# Designing a minibinder for a DUF3303 protein

The target is a DUF3303 domain-containing protein from unclassified Nitrospinota. Its binding site combines the edge of a beta sheet with a neighboring helix and nearby loops.

Target sequence: MLFYAEFEMLPGIQYETVNSKILSWEREMESKPSNFKILGKYGFYGARKGFFLIETDDTDSFYACIKHFRDVYLWNLKPIHPLTDFIKIKRGKHQ

The starting design is a 64-residue minibinder that meets this site mainly through its fourth strand and its helix.

Starting sequence: MELVLEKGGNFVHKVLTKNSLKLYVETSDGTRVYMEATPESPEEQEAFEESVRFFLKLMEKLIQ

Here is the predicted structure of the unmutated complex.
Amino acid sequence: MLFYAEFEMLPGIQYETVNSKILSWEREMESKPSNFKILGKYGFYGARKGFFLIETDDTDSFYACIKHFRDVYLWNLKPIHPLTDFIKIKRGKHQ
Amino acid sequence: MELVLEKGGNFVHKVLTKNSLKLYVETSDGTRVYMEATPESPEEQEAFEESVRFFLKLMEKLIQ
């Protein structure tokens, strides 16, 4: 399953603190089976916001990720699909 | 259907219909997360329901 995991940096949080949190998460994931994949990490220009593109079917790993960043991020999670999967979906009479 | 739950320092606000989920969770340890899903069409209903099941399971873990 694919997720758009948007985050907003909490007030007063420094980018250095966030960078340290990202590095520590990556070290933690190196020691584990990878049912949880961050396919990309992106920031919005001129904003204290960004998103992870996440592929997983493992709620335990997702829970751990959310908790790891709880002191630096407010999260907004949405499920997503590749547009190629949408094109493959057969449509009846719809335009 | 709207549900508001406050238990053990956790807060949940859930609005779930046949074609939308809006969920907010705030935990006693400071976790704050919105979870949202909306199917694009009737053909996406199964994928939507799978996403809802995933998010509800995630919510249960957060508020334990």

All structures and effects on binding described here are computed, so they are plausible estimates rather than measurements. Each step mutates the best design so far, called the baseline, and only a predicted improvement is carried forward.

## Step 1. Position 32

Binder arginine 32 changes to methionine. The arginine lies against target Leu10 and forms a backbone hydrogen bond with target Trp75. As modeled, the mutation appears to leave binding essentially unaffected. Methionine keeps both contacts, which suggests that neither needs a positive charge. Binder Asp29 loses its backbone hydrogen bond to target Arg70 without evident cost.

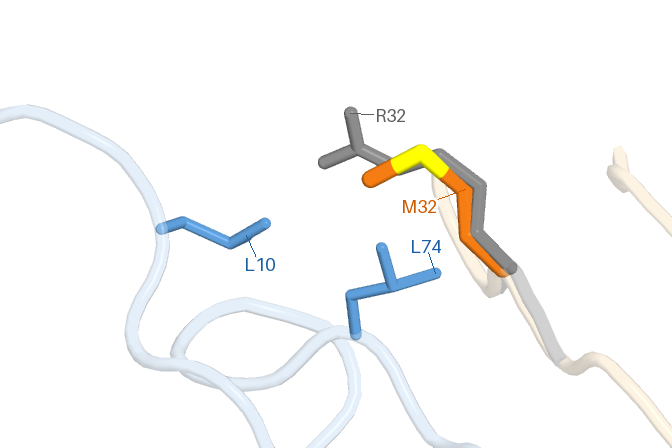
Arginine 32 to methionine beside target Leu10 and Leu74, with the old side chain gray, the new one orange and target residues blue. Only one of the repeated predictions is pictured each time, with dashes for its possible hydrogen bonds; the text follows the consensus of the predictions, so the two can differ.

## Step 2. Positions 33 and 61

Binder valine 33 changes to alanine, and lysine 61 to phenylalanine. The valine touches target Trp75 and Leu77; the lysine touches target Thr59 and Tyr63 and forms a salt bridge with Asp60. The variant's predicted grip loosens. Alanine hardly reaches the target, and phenylalanine keeps the packing but cannot form the bridge. Polar contacts from binder Asp29 and Thr31 also disappear. Either mutation could be responsible.

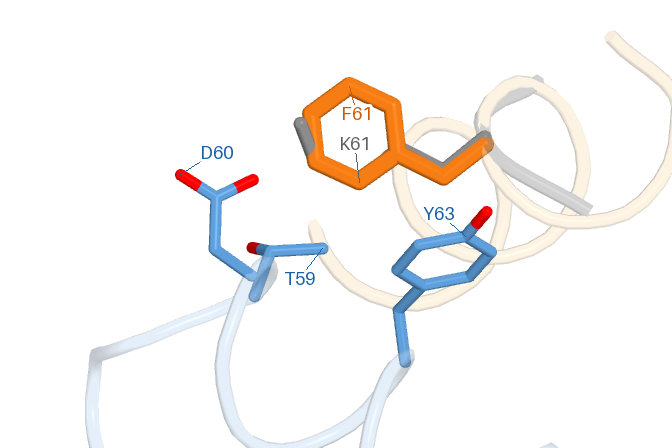
Lysine 61 to phenylalanine beside target Thr59, Asp60 and Tyr63.

## Step 3. Position 54

In the binder helix, phenylalanine 54 changes to glutamine. The ring nestles among target Met1, Phe3, Asp57, Asp58, Thr59 and Phe62. Computationally, the variant binds far less favorably than the baseline. It cannot be placed reliably on the target, probably because a flexible, polar side chain replaces the ring's broad nonpolar surface poorly.

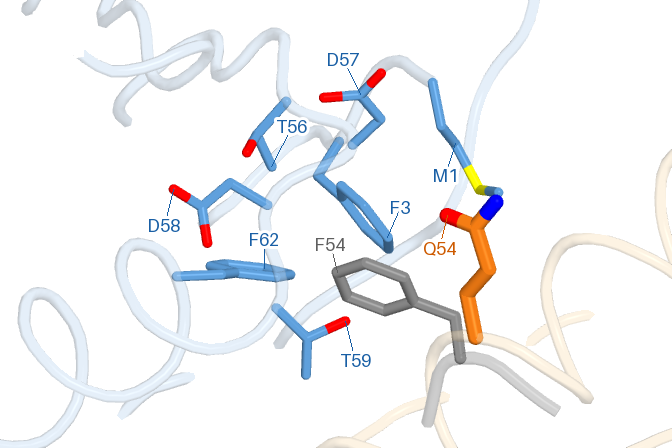
Phenylalanine 54 to glutamine near target Met1, Phe3 and Phe62.

## Step 4. Positions 54 and 55

Binder phenylalanine 54 changes to tyrosine, and phenylalanine 55 to asparagine. The first occupies the pocket just described, while the second rests on target Phe3, Leu77, Lys78 and Pro79. Of baseline and variant, the better predicted binder is the baseline, by a wide margin. No dependable bound arrangement emerges. The added hydroxyl may fit badly, or asparagine may sacrifice hydrophobic packing; this step cannot separate the two.

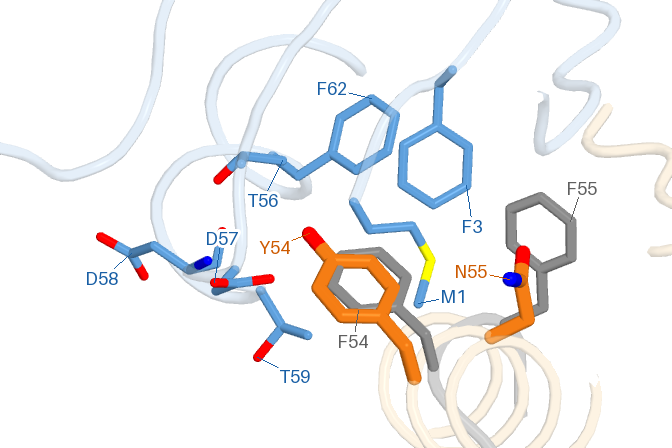
Phenylalanine 54 to tyrosine and phenylalanine 55 to asparagine near target Met1, Phe3 and Phe62.

## Step 5. Position 34

Binder tyrosine 34 changes to arginine. The tyrosine touches target Leu74 and Asn76, and its backbone pairs with target Trp75 and Leu77. Built from the baseline, this variant is predicted to be neither stronger nor weaker. Arginine gives up only the Leu74 contact, so backbone pairing likely matters more here than the ring.

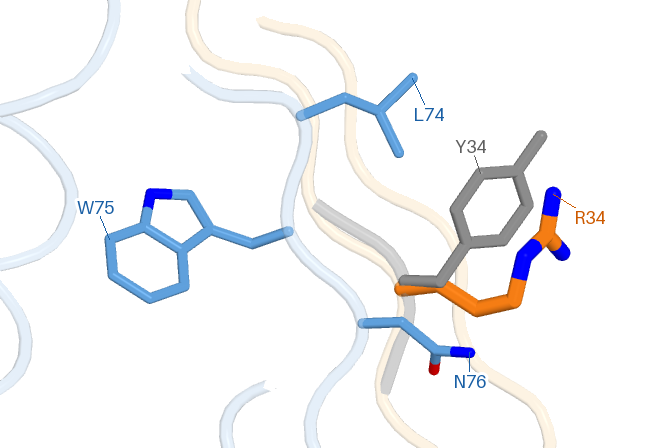
Tyrosine 34 to arginine beside target Leu74, Trp75 and Asn76.

## Step 6. Position 55

Binder phenylalanine 55, which covers target Phe3 and Leu77 through Pro79, changes to valine. Predicted affinity drops sharply. Valine only grazes target Phe3, and binder Thr31 and Arg32 lose contacts too. Although hydrophobic, valine seems too short to span this patch.

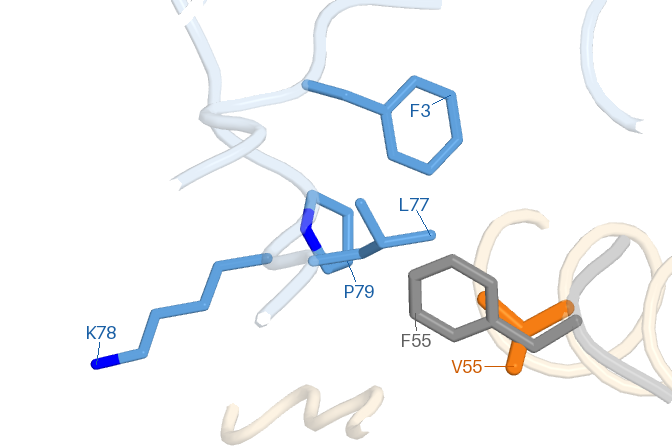
Phenylalanine 55 to valine near target Phe3, Leu77, Lys78 and Pro79.

## Step 7. Positions 35 and 54

Binder methionine 35 changes to asparagine, and phenylalanine 54 to isoleucine. The methionine touches target Leu77, and the ring sits beside target Phe3 and Phe62. In the model, the pair appears to impair binding severely. The binder's placement becomes too uncertain to assign contacts. Both mutations remove nonpolar surface, so both may contribute.

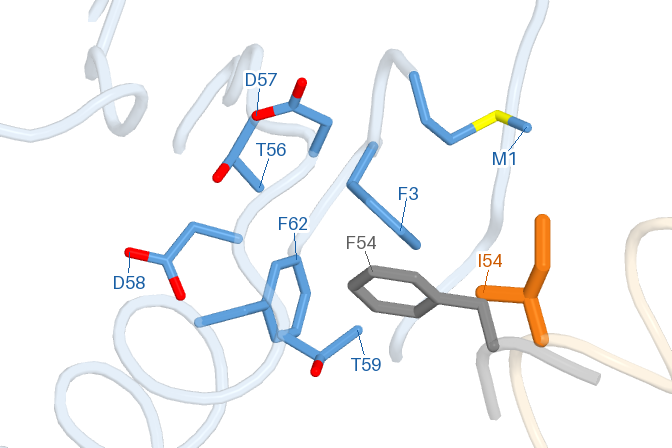
Phenylalanine 54 to isoleucine near target Met1, Phe3 and Phe62.

## Step 8. Positions 29 and 31

Binder aspartate 29 changes to glutamate, and threonine 31 to aspartate. The loop residue Asp29 forms salt bridges with target Lys67 and Arg70, while the threonine, on the fourth strand, hydrogen-bonds to that lysine. The predicted grip tightens, and the variant becomes the baseline.

Both new carboxylates pair with target Arg70 and leave Lys67 behind. Binder Asp31 also touches target Ile66, and binder Arg32 gains contact with target Leu74. Arginine's broad charged group can engage two acids at once, which may explain the gain, but neither mutation can be credited alone.

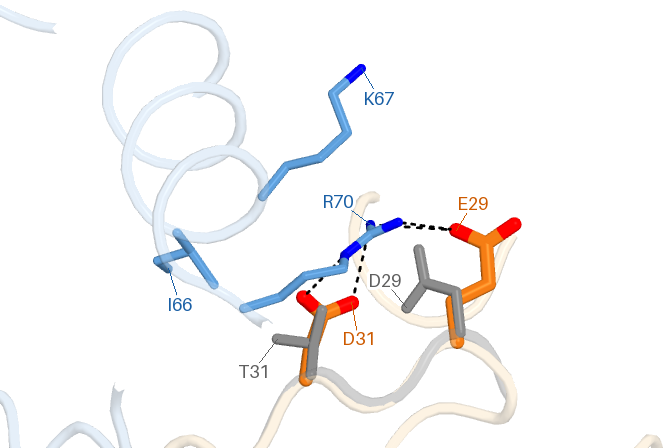
Threonine 31 to aspartate and aspartate 29 to glutamate beside target Ile66, Lys67 and Arg70.

## Step 9. Positions 43 and 55

In the binder helix, glutamate 43 changes to phenylalanine, and phenylalanine 55 to isoleucine. The glutamate just brushes target Phe86; the original ring covers target Phe3 and Leu77 through Pro79. Computationally, the variant compares very unfavorably with the baseline. The new Phe43 finds no lasting partner, and isoleucine retains only target Pro79. Lost packing at position 55 is the likelier cause, given step 6, and a new salt bridge from binder Glu36 to target Lys78 does not compensate.

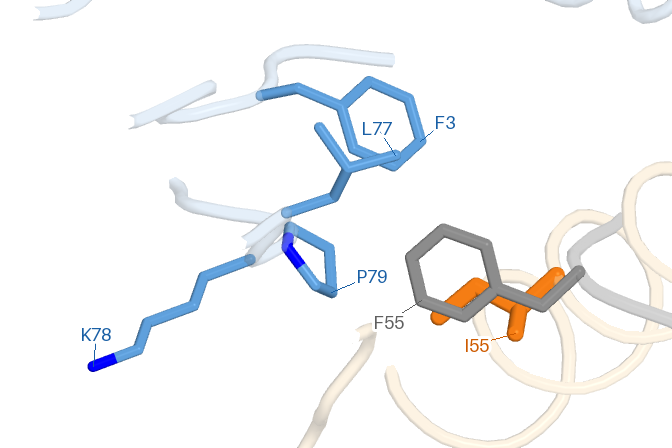
Phenylalanine 55 to isoleucine near target Phe3, Leu77, Lys78 and Pro79.

## Step 10. Position 62

Near the end of the binder helix, leucine 62 changes to methionine. The leucine leans on target Tyr63. Of the two designs, the better predicted binder is the variant, which becomes the baseline. Methionine touches the same tyrosine, which gains a hydrogen bond from binder Asp31 and loses contact with binder Lys61. The flexible, unbranched side chain may let the tyrosine settle more favorably.

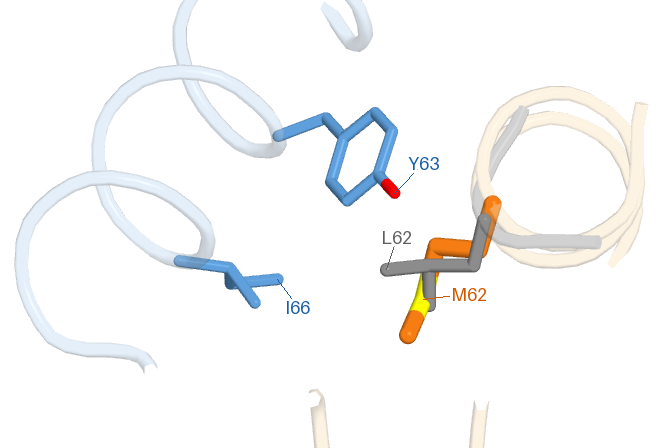
Leucine 62 to methionine beside target Tyr63 and Ile66.

## Step 11. Positions 44 and 51

In the binder helix, glutamate 44 changes to glutamine, and serine 51 to alanine. The glutamate scarcely reaches target His81, and the serine touches target Pro79. The resulting variant is expected to bind about as strongly as the baseline. Glutamine hydrogen-bonds to target His81 and meets Phe86, while alanine preserves the proline contact. Added contacts at the rim apparently bring little net benefit.

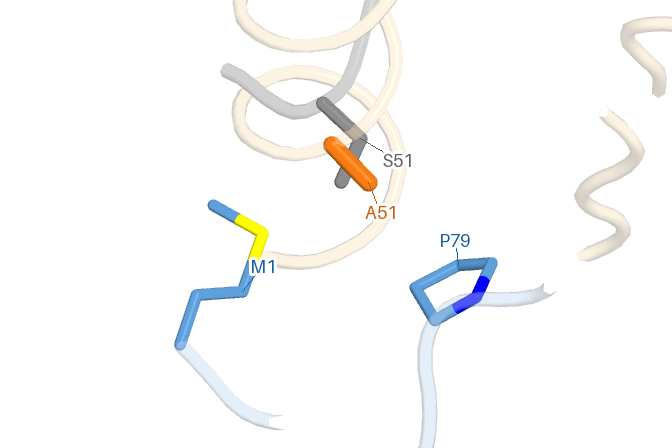
Serine 51 to alanine beside target Met1 and Pro79.

## Step 12. Position 55

Binder phenylalanine 55 changes to valine again, now alongside Glu29, Asp31 and Met62. In this baseline the ring still covers target Phe3 and Leu77 through Pro79. Predicted affinity falls steeply. Valine makes only glancing contact with target Phe3, although binder Glu36, Glu44 and Met62 gain interactions. Improvements elsewhere do not seem to make the ring dispensable.

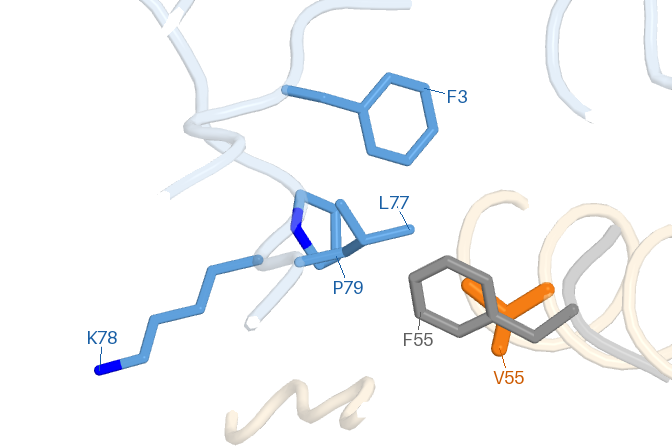
Phenylalanine 55 to valine beside target Phe3, Leu77, Lys78 and Pro79.

## Step 13. Position 54

Binder phenylalanine 54 changes to leucine. The ring contacts target Met1, Phe3, Asp57 through Thr59, and Phe62. The modeled mutation appears to weaken binding, though less drastically than glutamine does. Leucine holds on to target Met1 alone. Its nonpolar character probably helps, but it lacks the ring's reach and flat shape.

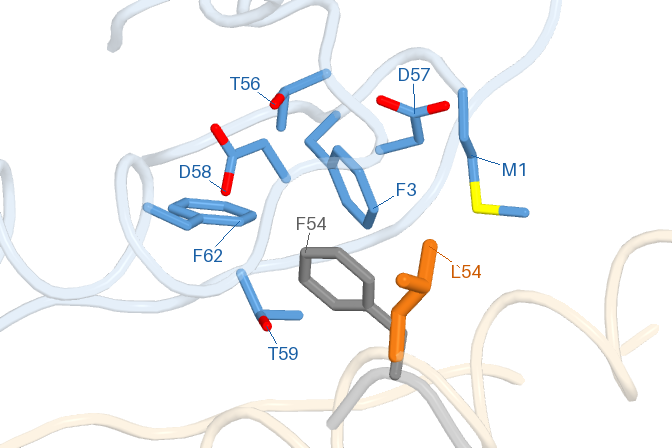
Phenylalanine 54 to leucine near target Met1, Phe3 and Phe62.

## Step 14. Positions 31 and 37

Binder aspartate 31 changes to histidine, and alanine 37 to lysine. The aspartate engages target Tyr63, Ile66 and Arg70, and the alanine touches target Pro79. The predicted grip loosens greatly. Histidine still touches target Arg70 but loses the salt bridge and the hydrogen bond to Tyr63, while binder Glu29 and Arg32 lose packing. Lysine stays against the proline. Removing the acid is a plausible cause, though the lysine's bulk may also matter.

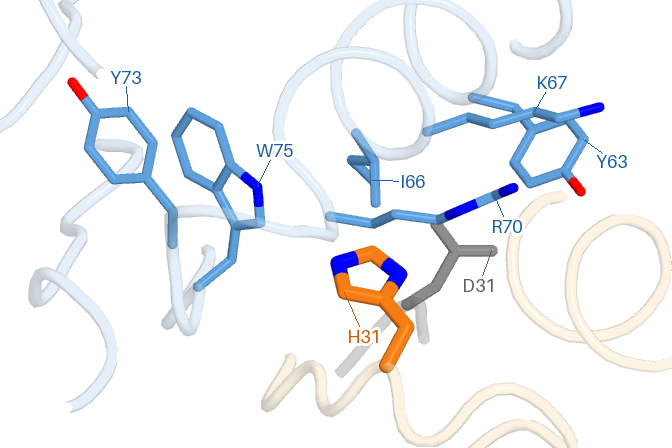
Aspartate 31 to histidine near target Tyr63, Ile66, Lys67 and Arg70.

## Step 15. Positions 51 and 59

In the binder helix, serine 51 changes to alanine, and methionine 59 to threonine. The serine meets target Pro79, whereas the methionine has no consistent target partner. Computationally, the variant binds comparably to the baseline. Alanine keeps the proline contact and threonine adds none. As in step 11, the serine hydroxyl appears unnecessary.

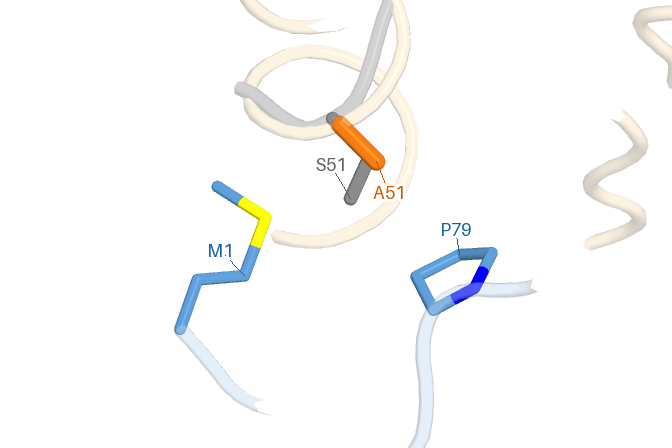
Serine 51 to alanine near target Met1 and Pro79.

## Step 16. Positions 7 and 11

Binder lysine 7 changes to glutamate, and phenylalanine 11 to tyrosine. They lie on the first and second strands, without sustained target contact. Between baseline and variant, neither emerges as the better predicted binder. The replacements also stay off the interface, which probably explains the result.

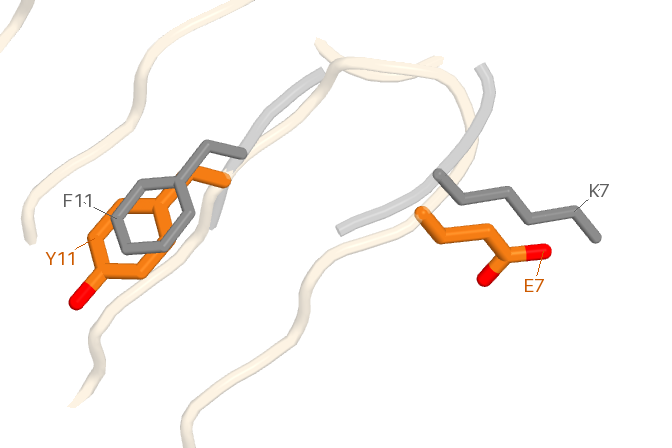
Lysine 7 to glutamate and phenylalanine 11 to tyrosine, with no target residue near enough to draw.

## The final design

The best design overall comes from step 10 and is predicted to bind better than the starting design. It carries aspartate 29 to glutamate, threonine 31 to aspartate and leucine 62 to methionine, and its interface is modeled with confidence.

Final sequence: MELVLEKGGNFVHKVLTKNSLKLYVETSEGDRVYMEATPESPEEQEAFEESVRFFLKLMEKMIQ

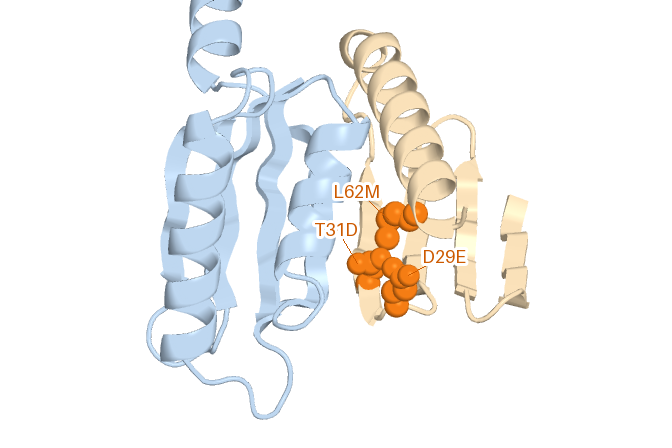
The final complex, with the target pale blue, the binder pale orange and side chains that differ from the start as orange spheres.

## What this target wants from a binder

The predictions favor a hydrophobic core built on binder Phe54 and Phe55. The first fits among target Met1, Phe3 and Phe62, and the second spans target Phe3 and Leu77 through Pro79. Every variant that replaces either has weaker predicted binding, so smaller or more polar residues are best avoided there. Tyrosine at position 54 remains untested on its own.

Beside this core, the models favor a binder strand whose positions 32, 34 and 36 pair with the backbone of target Trp75 and Leu77. Binder positions 32 and 34 tolerate the substitutions tried. Binder Val33, Met35 and Ala37 supply nonpolar packing and are prudent to keep, although their contributions are never isolated. At binder position 51, either serine or alanine appears to serve.

Around the target helix, the predictions favor acids at binder positions 29 and 31 facing target Arg70, and methionine at binder position 62 against target Tyr63. The salt bridge from binder Lys61 to target Asp60 may also be worth preserving. Extra contacts at the rim are not expected to make up for losing either central ring.